The target is a bacterial thioredoxin family protein.

Target sequence: MSELSLNTLEELDEVLKQDKGVLLYFSTPQCNVCKVLRPKLMQLFEEHYPEIKRYYIDTTTAVELSAQHSVFTVPTILLFLDGKEFVRKSRNFSPAELISEIRRPWEIMHS

Starting antibody Fv, with each chain numbered sequentially: VH: QVQLQQSGAELVRPGTSVKMSCKAAGYLFTFFNIGWIKQRPGHGLEWIGDINPRKGETNYNEKFKVKATLTADTSSVTAYMQLSSLTSEDSAIYYCTRENQFDLAYWGQGTLVTVSA VL: DIVMTQSPSSLAMSVGQKVTLSCKSSQSLLLEDFELNALAWYQQKPGQSPKMLVYFAEYRDSGVPDRFIGSGSGTDFTLTISSVQAEDLADYFCQQGLQKPFTFGAGTKLELK

Predicted complex (target, then binder):
């Protein structure tokens, strides 16, 4: 699995300082959409953006982290580029559109 | 463990209203909609509507839009359905469900409503 | 509203036999962005609330025996019970979750001979 877990704001702050691209995947163990979408999304990011660090966040345990980022439903993804929130998608979103939306900003950061 | 505990059976007269409850436990109440399902013998399962407990936003099946009123109270972790202007057609078992956006994985035990003249 | 049509309406089987239940929708249930079909199957035993068996047409819910197999796509879906057990006596419903109002098939009653 090419993703790690985050539980605290301090952990997130450290990750955002160190990495140019960070994807946060907010979920719960009892979310069927989350269970099915998670491997599909992670595979797409591995194929298109392997350098973007990917983190799993269980909203039932990472309560403060989730609340501070206004995550009130699952699945929710947040993408940070250069430490700043660039994309936010909740529930019903297109993975293909997400991959496309990131391309130009990511290329600019690596030019 | 997700649990939905519904209020007890109701025996009521035509033309009155009834309000039933669905107390949730074992998950983040505000993260998922609570749906309501009607079941009568011979009529299968009918989705009445759902509510987003965080914002109070509702979706109603048009068939039930005048009949049913859905509310939720985050402080008591409870969803409610009120049925108005009861007739014999409203005699049924009513289930609450916690929705997983596209499916109904978790169901309460049901509340039997009997409308008797 | 999406109309869900189940067949047969009832079926009598012996323990160990293979059962196939049909569910057809009036329009495609495909969530194109996810390549998943918004179709669930439920079992309801007498005096009990429905229990989900399958979601997204083919994924078994936790704790559901391997003999329950969901399949299909688009508008045509099946639930197969590969070897019926005595405890499988129940009503079976399909449900579309593509759009609200969510709608159910009329059900299939499975009886033992």
């Amino acid at each position: 699995m090419s993703e790690l877990s985050l539980n605290t704001l301090e952990e997130l702050d450290e990750v955002l300082k160190q990495d140019k691209g960070v994807l946060l995947y907010f979920s719960t163990p009892q979310c069927n959409v989350c269970k099915v979408l998670r491997p599909k999304l992670m595979q797409l990011f591995e194929e298109h953006y392997p350098e973007i660090k990917r983190y799993y966040i269980d909203t039932t345990t990472a309560v403060e982290l989730s609340a501070q980022h206004s995550v009130f439903t699952v699945p929710t993804i947040l993408l940070f580029l250069d430490g700043k929130e660039f994309v936010r998608k909740s529930r019903n979103f297109s993975p293909a559109e997400l991959i496309s939306e990131i391309r130009r900003p990511w290329e600019i950061m690596h030019s | 463990q997700v649990q939905l505990q519904q209020s007890g059976a109701e025996l009521v007269r035509p033309g009155t209203s009834v309000k039933m409850s669905c107390k949730a436990a074992g998950y983040l109440f505000t993260f998922f909609n609570i749906g309501w399902i009607k079941q009568r013998p011979g009529h299968g399962l009918e989705w009445i509507g759902d509510i987003n407990p965080r914002k109070g936003e509702t979706n109603y099946n048009e068939k039930f839009k005048v009949k049913a009123t859905l509310t939720a109270d985050t402080s008591s972790v409870t969803a409610y359905m009120q049925l108005s202007s009861l007739t014999s057609e409203d005699s049924a078992i009513y289930y609450c469900t916690r929705e997983n956006q596209f499916d109904l994985a978790y169901w309460g035990q049901g509340t039997l409503v009997t409308v008797s003249a | 509203d999406i109309v869900m049509t189940q067949s047969p309406s009832s079926l009598a089987m012996s323990v160990g036999q293979k059962v196939t239940l049909s569910c057809k929708s009036s329009q495609s249930l495909l969530l194109e962005d996810f390549e998943l079909n918004a179709l669930a199957w439920y079992q309801q035993k007498p005096g009990q609330s429905p229990k989900m068996l399958v979601y997204f047409a083919e994924y078994r819910d936790s704790g559901v025996p391997d003999r329950f197999i969901g399949s299909g796509s688009g508008t045509d879906f099946t639930l197969t019970i590969s070897s019926v057990q005595a405890e499988d006596l129940a009503d079976y419903f399909c449900q579309q979750g593509l759009q609200k109002p969510f709608t159910f098939g009329a059900g299939t009653k499975l009886e033992l001979k």

All structures and binding outcomes here come from computational prediction, and none has been measured in an experiment.

## Trial 1: heavy-chain N33V and light-chain Y59N

The starting design is the first template, the design that is changed and used for comparison. Heavy-chain N33V replaces a CDR-H1 residue that only grazes target R91. Light-chain Y59N replaces a CDR-L2 tyrosine that rests against V36 on a target helix.

The variant underperforms in silico, and the template stays. Heavy-chain V33 finds no lasting contact, and light-chain N59 hardly reaches target V36. Elsewhere, heavy-chain L28 loses target T60 and heavy-chain N100 loses target N32. A short polar side chain probably covers a valine less well than an aromatic ring does, though either change could be responsible.

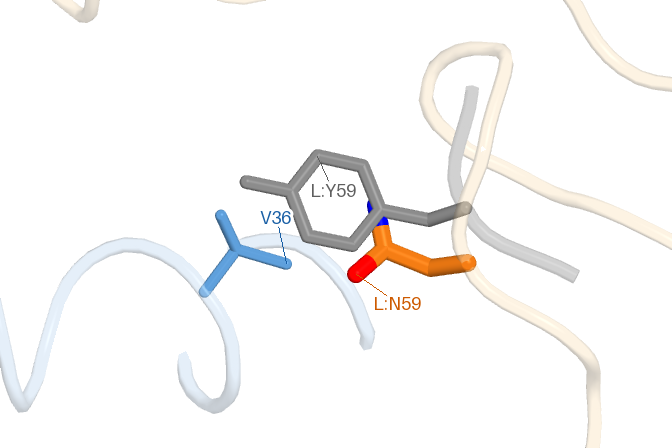
Light-chain Y59N beside target V36, with the old side chain in gray, the new one in orange and target residues in blue. Dashes in these pictures mark polar contacts in a single prediction; the description keeps to bonds found in a majority of the models.

## Trial 2: light-chain D33G and Y55R

Light-chain D33G removes a CDR-L1 side chain that touches and hydrogen-bonds to target S94. Light-chain Y55R replaces a framework tyrosine lying against target N32.

Predicted affinity is far lower, and neither change is kept. The variant cannot be placed reliably on the target, so there are no new contacts to read. Glycine gives up the side-chain hydrogen bond and may loosen the loop, while arginine puts a flexible, charged group where a flat ring was. Their separate effects are unknown.

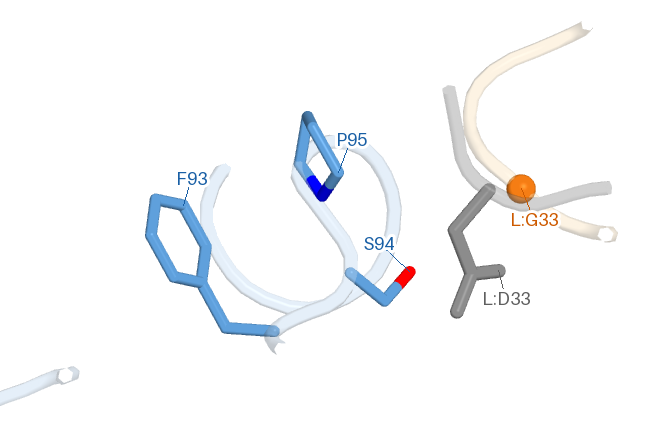
Light-chain D33G near target F93, S94 and P95, with the variant laid onto the template's pose.

## Trial 3: light-chain F34L

Light-chain F34L swaps an aromatic side chain for a smaller, branched hydrophobic one in CDR-L1. The phenylalanine contacts L37 and P95, both in target helices.

This design outperforms the template in silico and takes its place. The leucine sits against target N92 instead, and heavy-chain F102 now reaches N92 too. Leucine may let the two antibody loops settle more closely around this target loop. The gain comes despite a possible cost, since light-chain D33 now lies near target E97 and both are negatively charged.

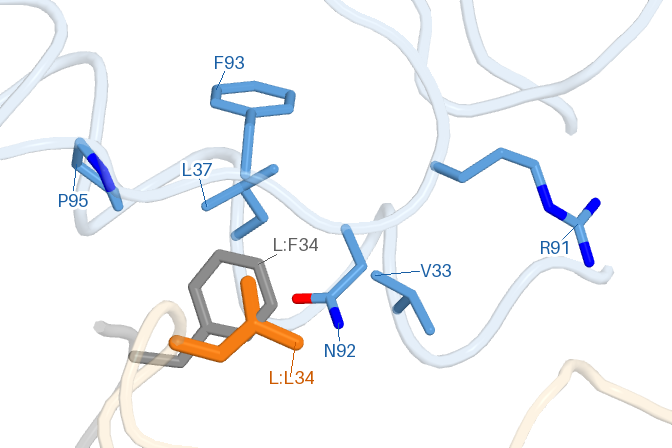
Light-chain F34L among target V33, L37, R91, N92, F93 and P95.

## Trial 4: heavy-chain R54N and light-chain F56S

Heavy-chain R54N shortens a CDR-H2 side chain that lies against target F72. Light-chain F56S replaces a CDR-L2 ring that covers target V33 and V36.

The pair underperforms by a wide margin in silico and is dropped. No dependable binding pose emerges. Serine is probably too small and polar to cover the valines, and asparagine lacks arginine's reach toward the phenylalanine. Either loss, or both, could explain the result.

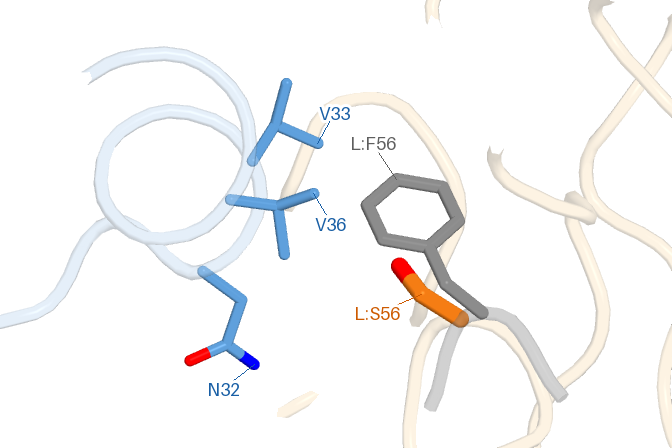
Light-chain F56S beside target N32, V33 and V36.

## Trial 5: heavy-chain F31I and light-chain Y59V

Heavy-chain F31I alters a CDR-H1 residue nestled among target loop residues T59, F72, T73 and V74. Light-chain Y59V replaces the tyrosine on target V36.

Predicted affinity is lower, so the template is unchanged. Both new side chains only brush the residues their predecessors touched. Since both remain hydrophobic, the likely problem is size and shape: these branched side chains do not extend as far as the rings. The trial cannot show which position matters more.

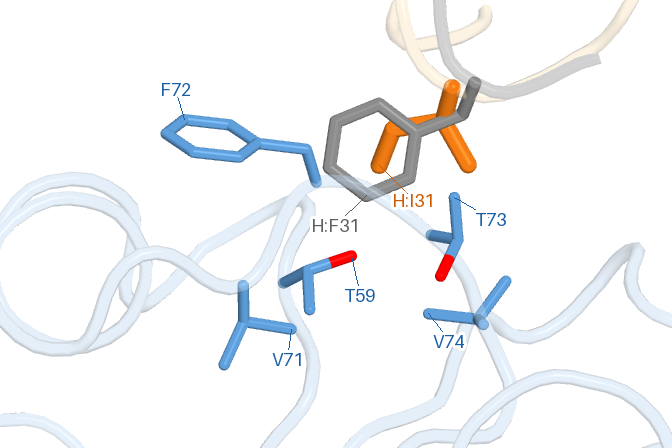
Heavy-chain F31I among target T59, V71, F72, T73 and V74.

## Trial 6: heavy-chain F32P

Heavy-chain F32P puts proline into CDR-H1, in place of a phenylalanine that touches target V74.

The change lowers predicted affinity and is not carried forward. Proline makes no consistent contact with the target. Heavy-chain L28 also loses target T59 and T60, and heavy-chain V2 loses target Q30, although heavy-chain F29 picks up target V63. Effects this widespread suggest that proline, which restricts the backbone, shifts the loop as well as removing an aromatic contact.

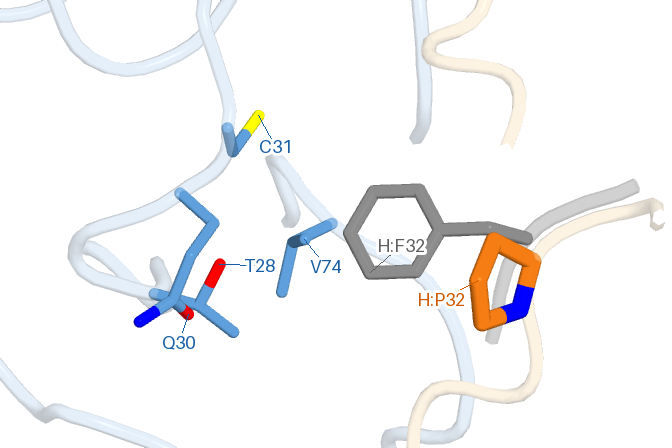
Heavy-chain F32P near target T28, Q30, C31 and V74.

## Trial 7: heavy-chain N100R

Heavy-chain N100R introduces a long, positively charged side chain into CDR-H3. The asparagine it replaces sits against target N32, at the start of a helix.

In silico, the variant falls far below the template and is set aside. Its position on the target is too uncertain to assign contacts. Arginine may be too large for the space. Its charge may also suit the site poorly, because the exposed backbone NH groups at the start of a helix favor hydrogen-bond acceptors.

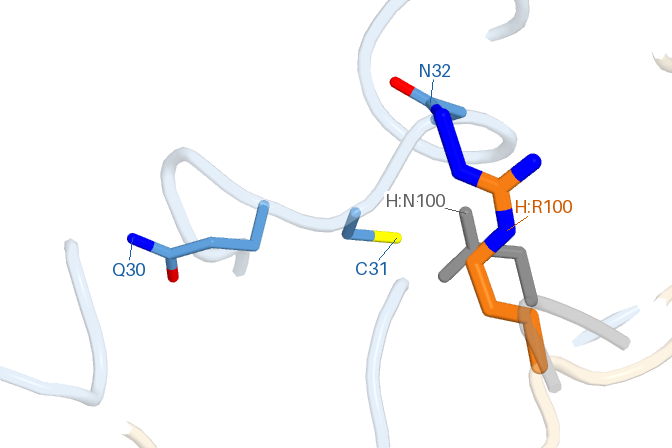
Heavy-chain N100R near target Q30, C31 and N32.

## Trial 8: heavy-chain F31V and light-chain Y55N

Heavy-chain F31V shrinks the residue that contacts target T59, F72, T73 and V74. Light-chain Y55N replaces the tyrosine against target N32 with a small amide.

Predicted affinity drops steeply, and the template holds. The prediction does not settle on a trustworthy complex. Removing an aromatic ring from each chain plausibly weakens separate parts of the interface at once, but the loss cannot be divided between them.

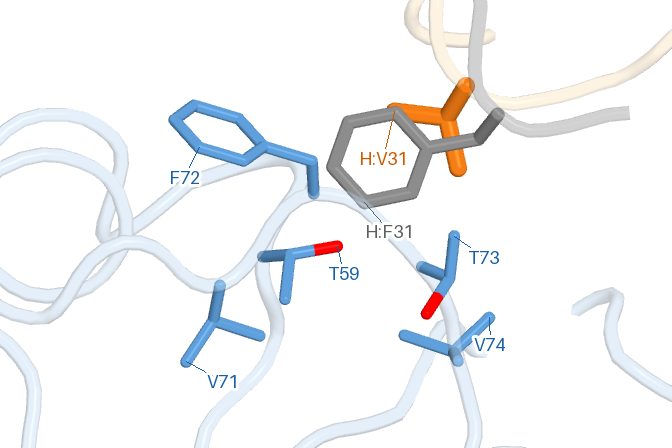
Heavy-chain F31V among target T59, V71, F72, T73 and V74.

## Trial 9: light-chain Y55H

Light-chain Y55H exchanges the tyrosine on target N32 for a smaller, more polar aromatic residue.

The variant strongly underperforms in silico and is discarded. Again there is no reliable pose, and this time a single change is responsible. A ring alone seems insufficient here: the site may need tyrosine's length, broader face or hydroxyl group. The substitutions at this position in trials 2 and 8 could therefore have contributed much of those losses.

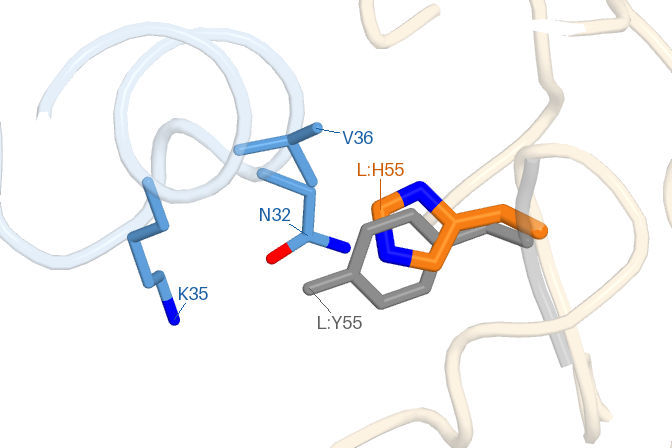
Light-chain Y55H beside target N32, K35 and V36.

## Trial 10: light-chain L34Y and Y55Q

Light-chain L34Y puts an aromatic ring where leucine touches target N92. Light-chain Y55Q replaces the tyrosine on target N32 with glutamine.

Predicted affinity is much lower than the template's, and both changes are dropped. The modelled complex is too uncertain to interpret. Tyrosine may crowd light-chain position 34, consistent with leucine being favored over phenylalanine there. However, losing light-chain Y55 could be enough by itself, so this is weak evidence about position 34.

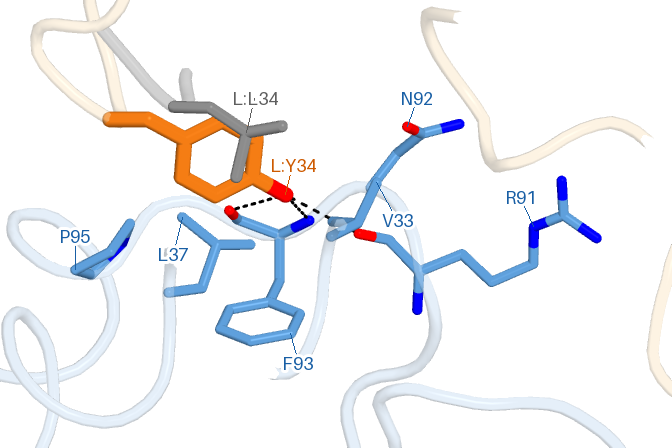
Light-chain L34Y among target V33, L37, R91, N92, F93 and P95.

## Trial 11: heavy-chain F32W and light-chain D33N

Heavy-chain F32W enlarges the ring that touches target V74. Light-chain D33N neutralizes an aspartate that now contacts target F93 and S94 and lies near target E97.

Together they raise predicted affinity, and this design becomes the template. The tryptophan spans target C31 and V74. The asparagine keeps the contacts with target F93 and S94, and also meets target N92 and hydrogen-bonds to its backbone.

Both changes have a plausible benefit. Tryptophan offers more surface for burial, while asparagine removes the repulsion from target E97 and, unlike aspartate, can donate a hydrogen bond. Neither is tested alone, so the credit belongs to the pair.

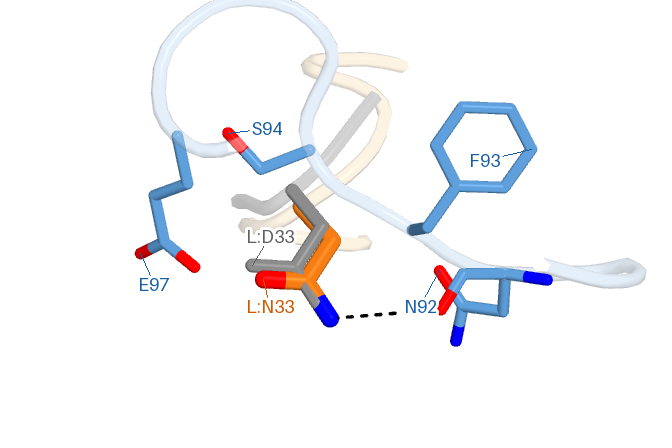
Light-chain D33N near target N92, F93, S94 and E97.

## Trial 12: light-chain L34S

Light-chain L34S replaces the leucine against target N92 with a small polar residue.

This variant underperforms badly in silico, and leucine stays. The serine does form a hydrogen bond to target N92, but that bond apparently cannot repay the lost nonpolar bulk. An interface hydrogen bond often gains little, because both partners could otherwise bond to water. Taken with trial 3, the result suggests that this position favors a medium-sized hydrophobic side chain.

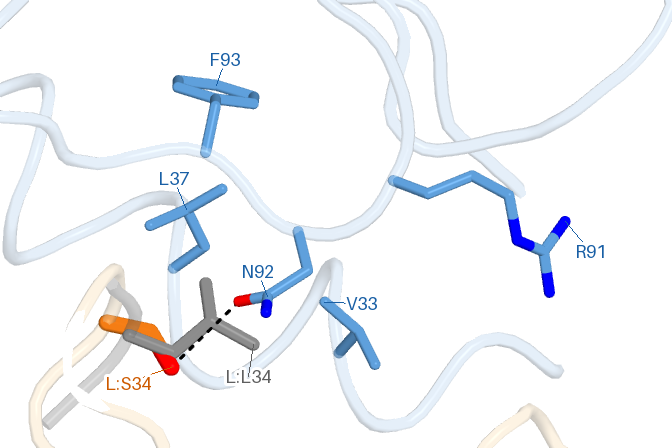
Light-chain L34S among target V33, L37, R91, N92 and F93.

## Trial 13: heavy-chain F31I and D103Y

Heavy-chain F31I replaces the ring that currently contacts target T59, V71, F72, T73 and V74. Heavy-chain D103Y replaces a CDR-H3 aspartate that hydrogen-bonds to target N32.

The result is a far lower predicted affinity, leaving the template as it is. No convincing pose is found. Isoleucine reached these target loops poorly in trial 5 and may do so again, while tyrosine may be too bulky beside target N32. The two effects cannot be separated here.

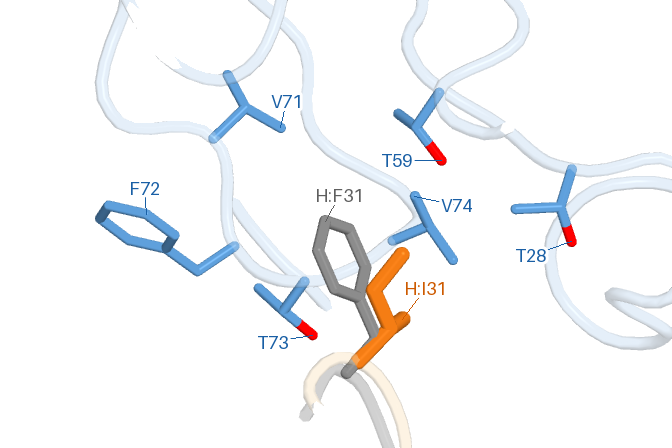
Heavy-chain F31I near target T28, T59, V71, F72, T73 and V74.

## Trial 14: heavy-chain N100D and D103S

Heavy-chain N100D adds a negative charge at a residue that now only skims target Q30, N32 and V33. Heavy-chain D103S removes one, replacing the aspartate that hydrogen-bonds to target N32.

The variant outperforms the template in silico, and both changes are carried forward. Heavy-chain D100 sits against target N32 and hydrogen-bonds to the backbone of target N32 and V33, while heavy-chain S103 has no persistent target contact. Heavy-chain Q101 gains a contact with target V33 and a hydrogen bond to the backbone of target R91. Light-chain Y55 now also touches target V36.

In effect, the negative charge moves along CDR-H3 to where it can probably cap the exposed NH groups at the start of the target helix. This fits the poor result with arginine in trial 7. The serine may help by making room or avoiding nearby like charges, but only the combination is tested.

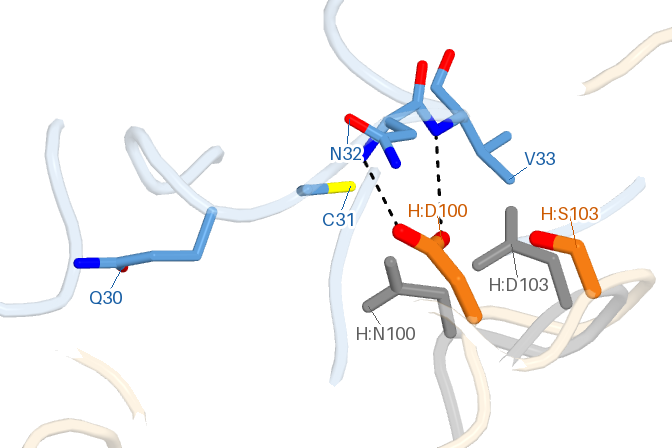
Heavy-chain N100D and D103S near target Q30, C31, N32 and V33.

## Trial 15: heavy-chain F102L

Heavy-chain F102L replaces a CDR-H3 ring that bridges target V33 and N92.

Predicted affinity falls, and the phenylalanine is retained. Leucine loses target V33 and only brushes N92. Heavy-chain Q101 also loses its hydrogen bond to the backbone of target R91, and light-chain N33 loses target F93. The ring probably fills the space between the target's helix and loop, supporting neighboring contacts. The same substitution helped in trial 3, which shows how much its value depends on the local shape.

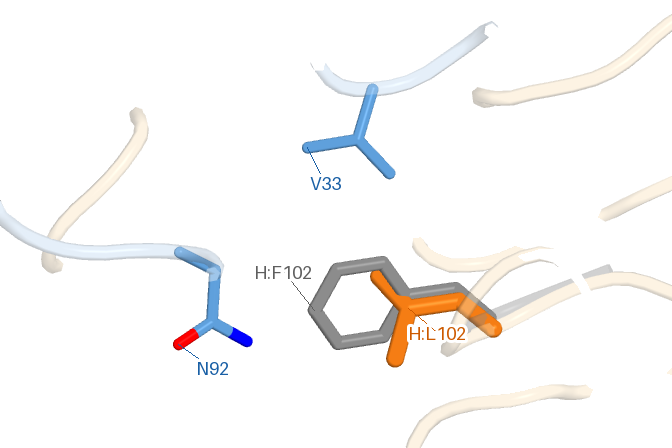
Heavy-chain F102L beside target V33 and N92.

## The resulting design

The best design is the one from trial 14, which carries heavy-chain F32W, N100D and D103S, and light-chain D33N and F34L. It far outperforms the starting design in silico, and its interface is predicted with confidence.

Final sequence: VH: QVQLQQSGAELVRPGTSVKMSCKAAGYLFTFWNIGWIKQRPGHGLEWIGDINPRKGETNYNEKFKVKATLTADTSSVTAYMQLSSLTSEDSAIYYCTREDQFSLAYWGQGTLVTVSA VL: DIVMTQSPSSLAMSVGQKVTLSCKSSQSLLLENLELNALAWYQQKPGQSPKMLVYFAEYRDSGVPDRFIGSGSGTDFTLTISSVQAEDLADYFCQQGLQKPFTFGAGTKLELK

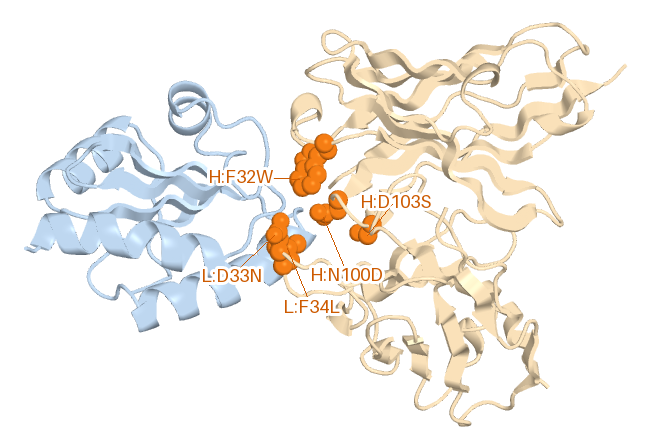
The whole final complex, with the target in pale blue, the binder in pale orange and side chains that differ from the start as orange spheres.

## What this target wants from a binder

At the target helix carrying N32, V33 and V36, the predictions favor a small hydrogen-bond acceptor at the start and aromatic rings along the side. Heavy-chain D100, introduced together with S103, supplies the acceptor. Light-chain Y55, F56 and Y59 and heavy-chain F102 supply the rings. The evidence is most direct for Y55 and F102, each of which is changed alone.

At target C31, T59 and V71 to V74, the favored designs present large aromatics, heavy-chain F31 and W32, with heavy-chain R54 against target F72. Along target R91 to S94, they combine neutral amides that bond to the backbone, heavy-chain Q101 and light-chain N33, with a medium-sized hydrophobic residue, light-chain L34. The preferences at heavy-chain 31 and 54 and light-chain 33 rest on paired changes and are less certain.

The predictions argue against shrinking the rings on the target helix or at heavy-chain 31, and against proline at heavy-chain 32 or arginine at heavy-chain 100. They also disfavor trading the bulk of light-chain L34 for a hydrogen bond and, more tentatively, placing a negative charge near target E97.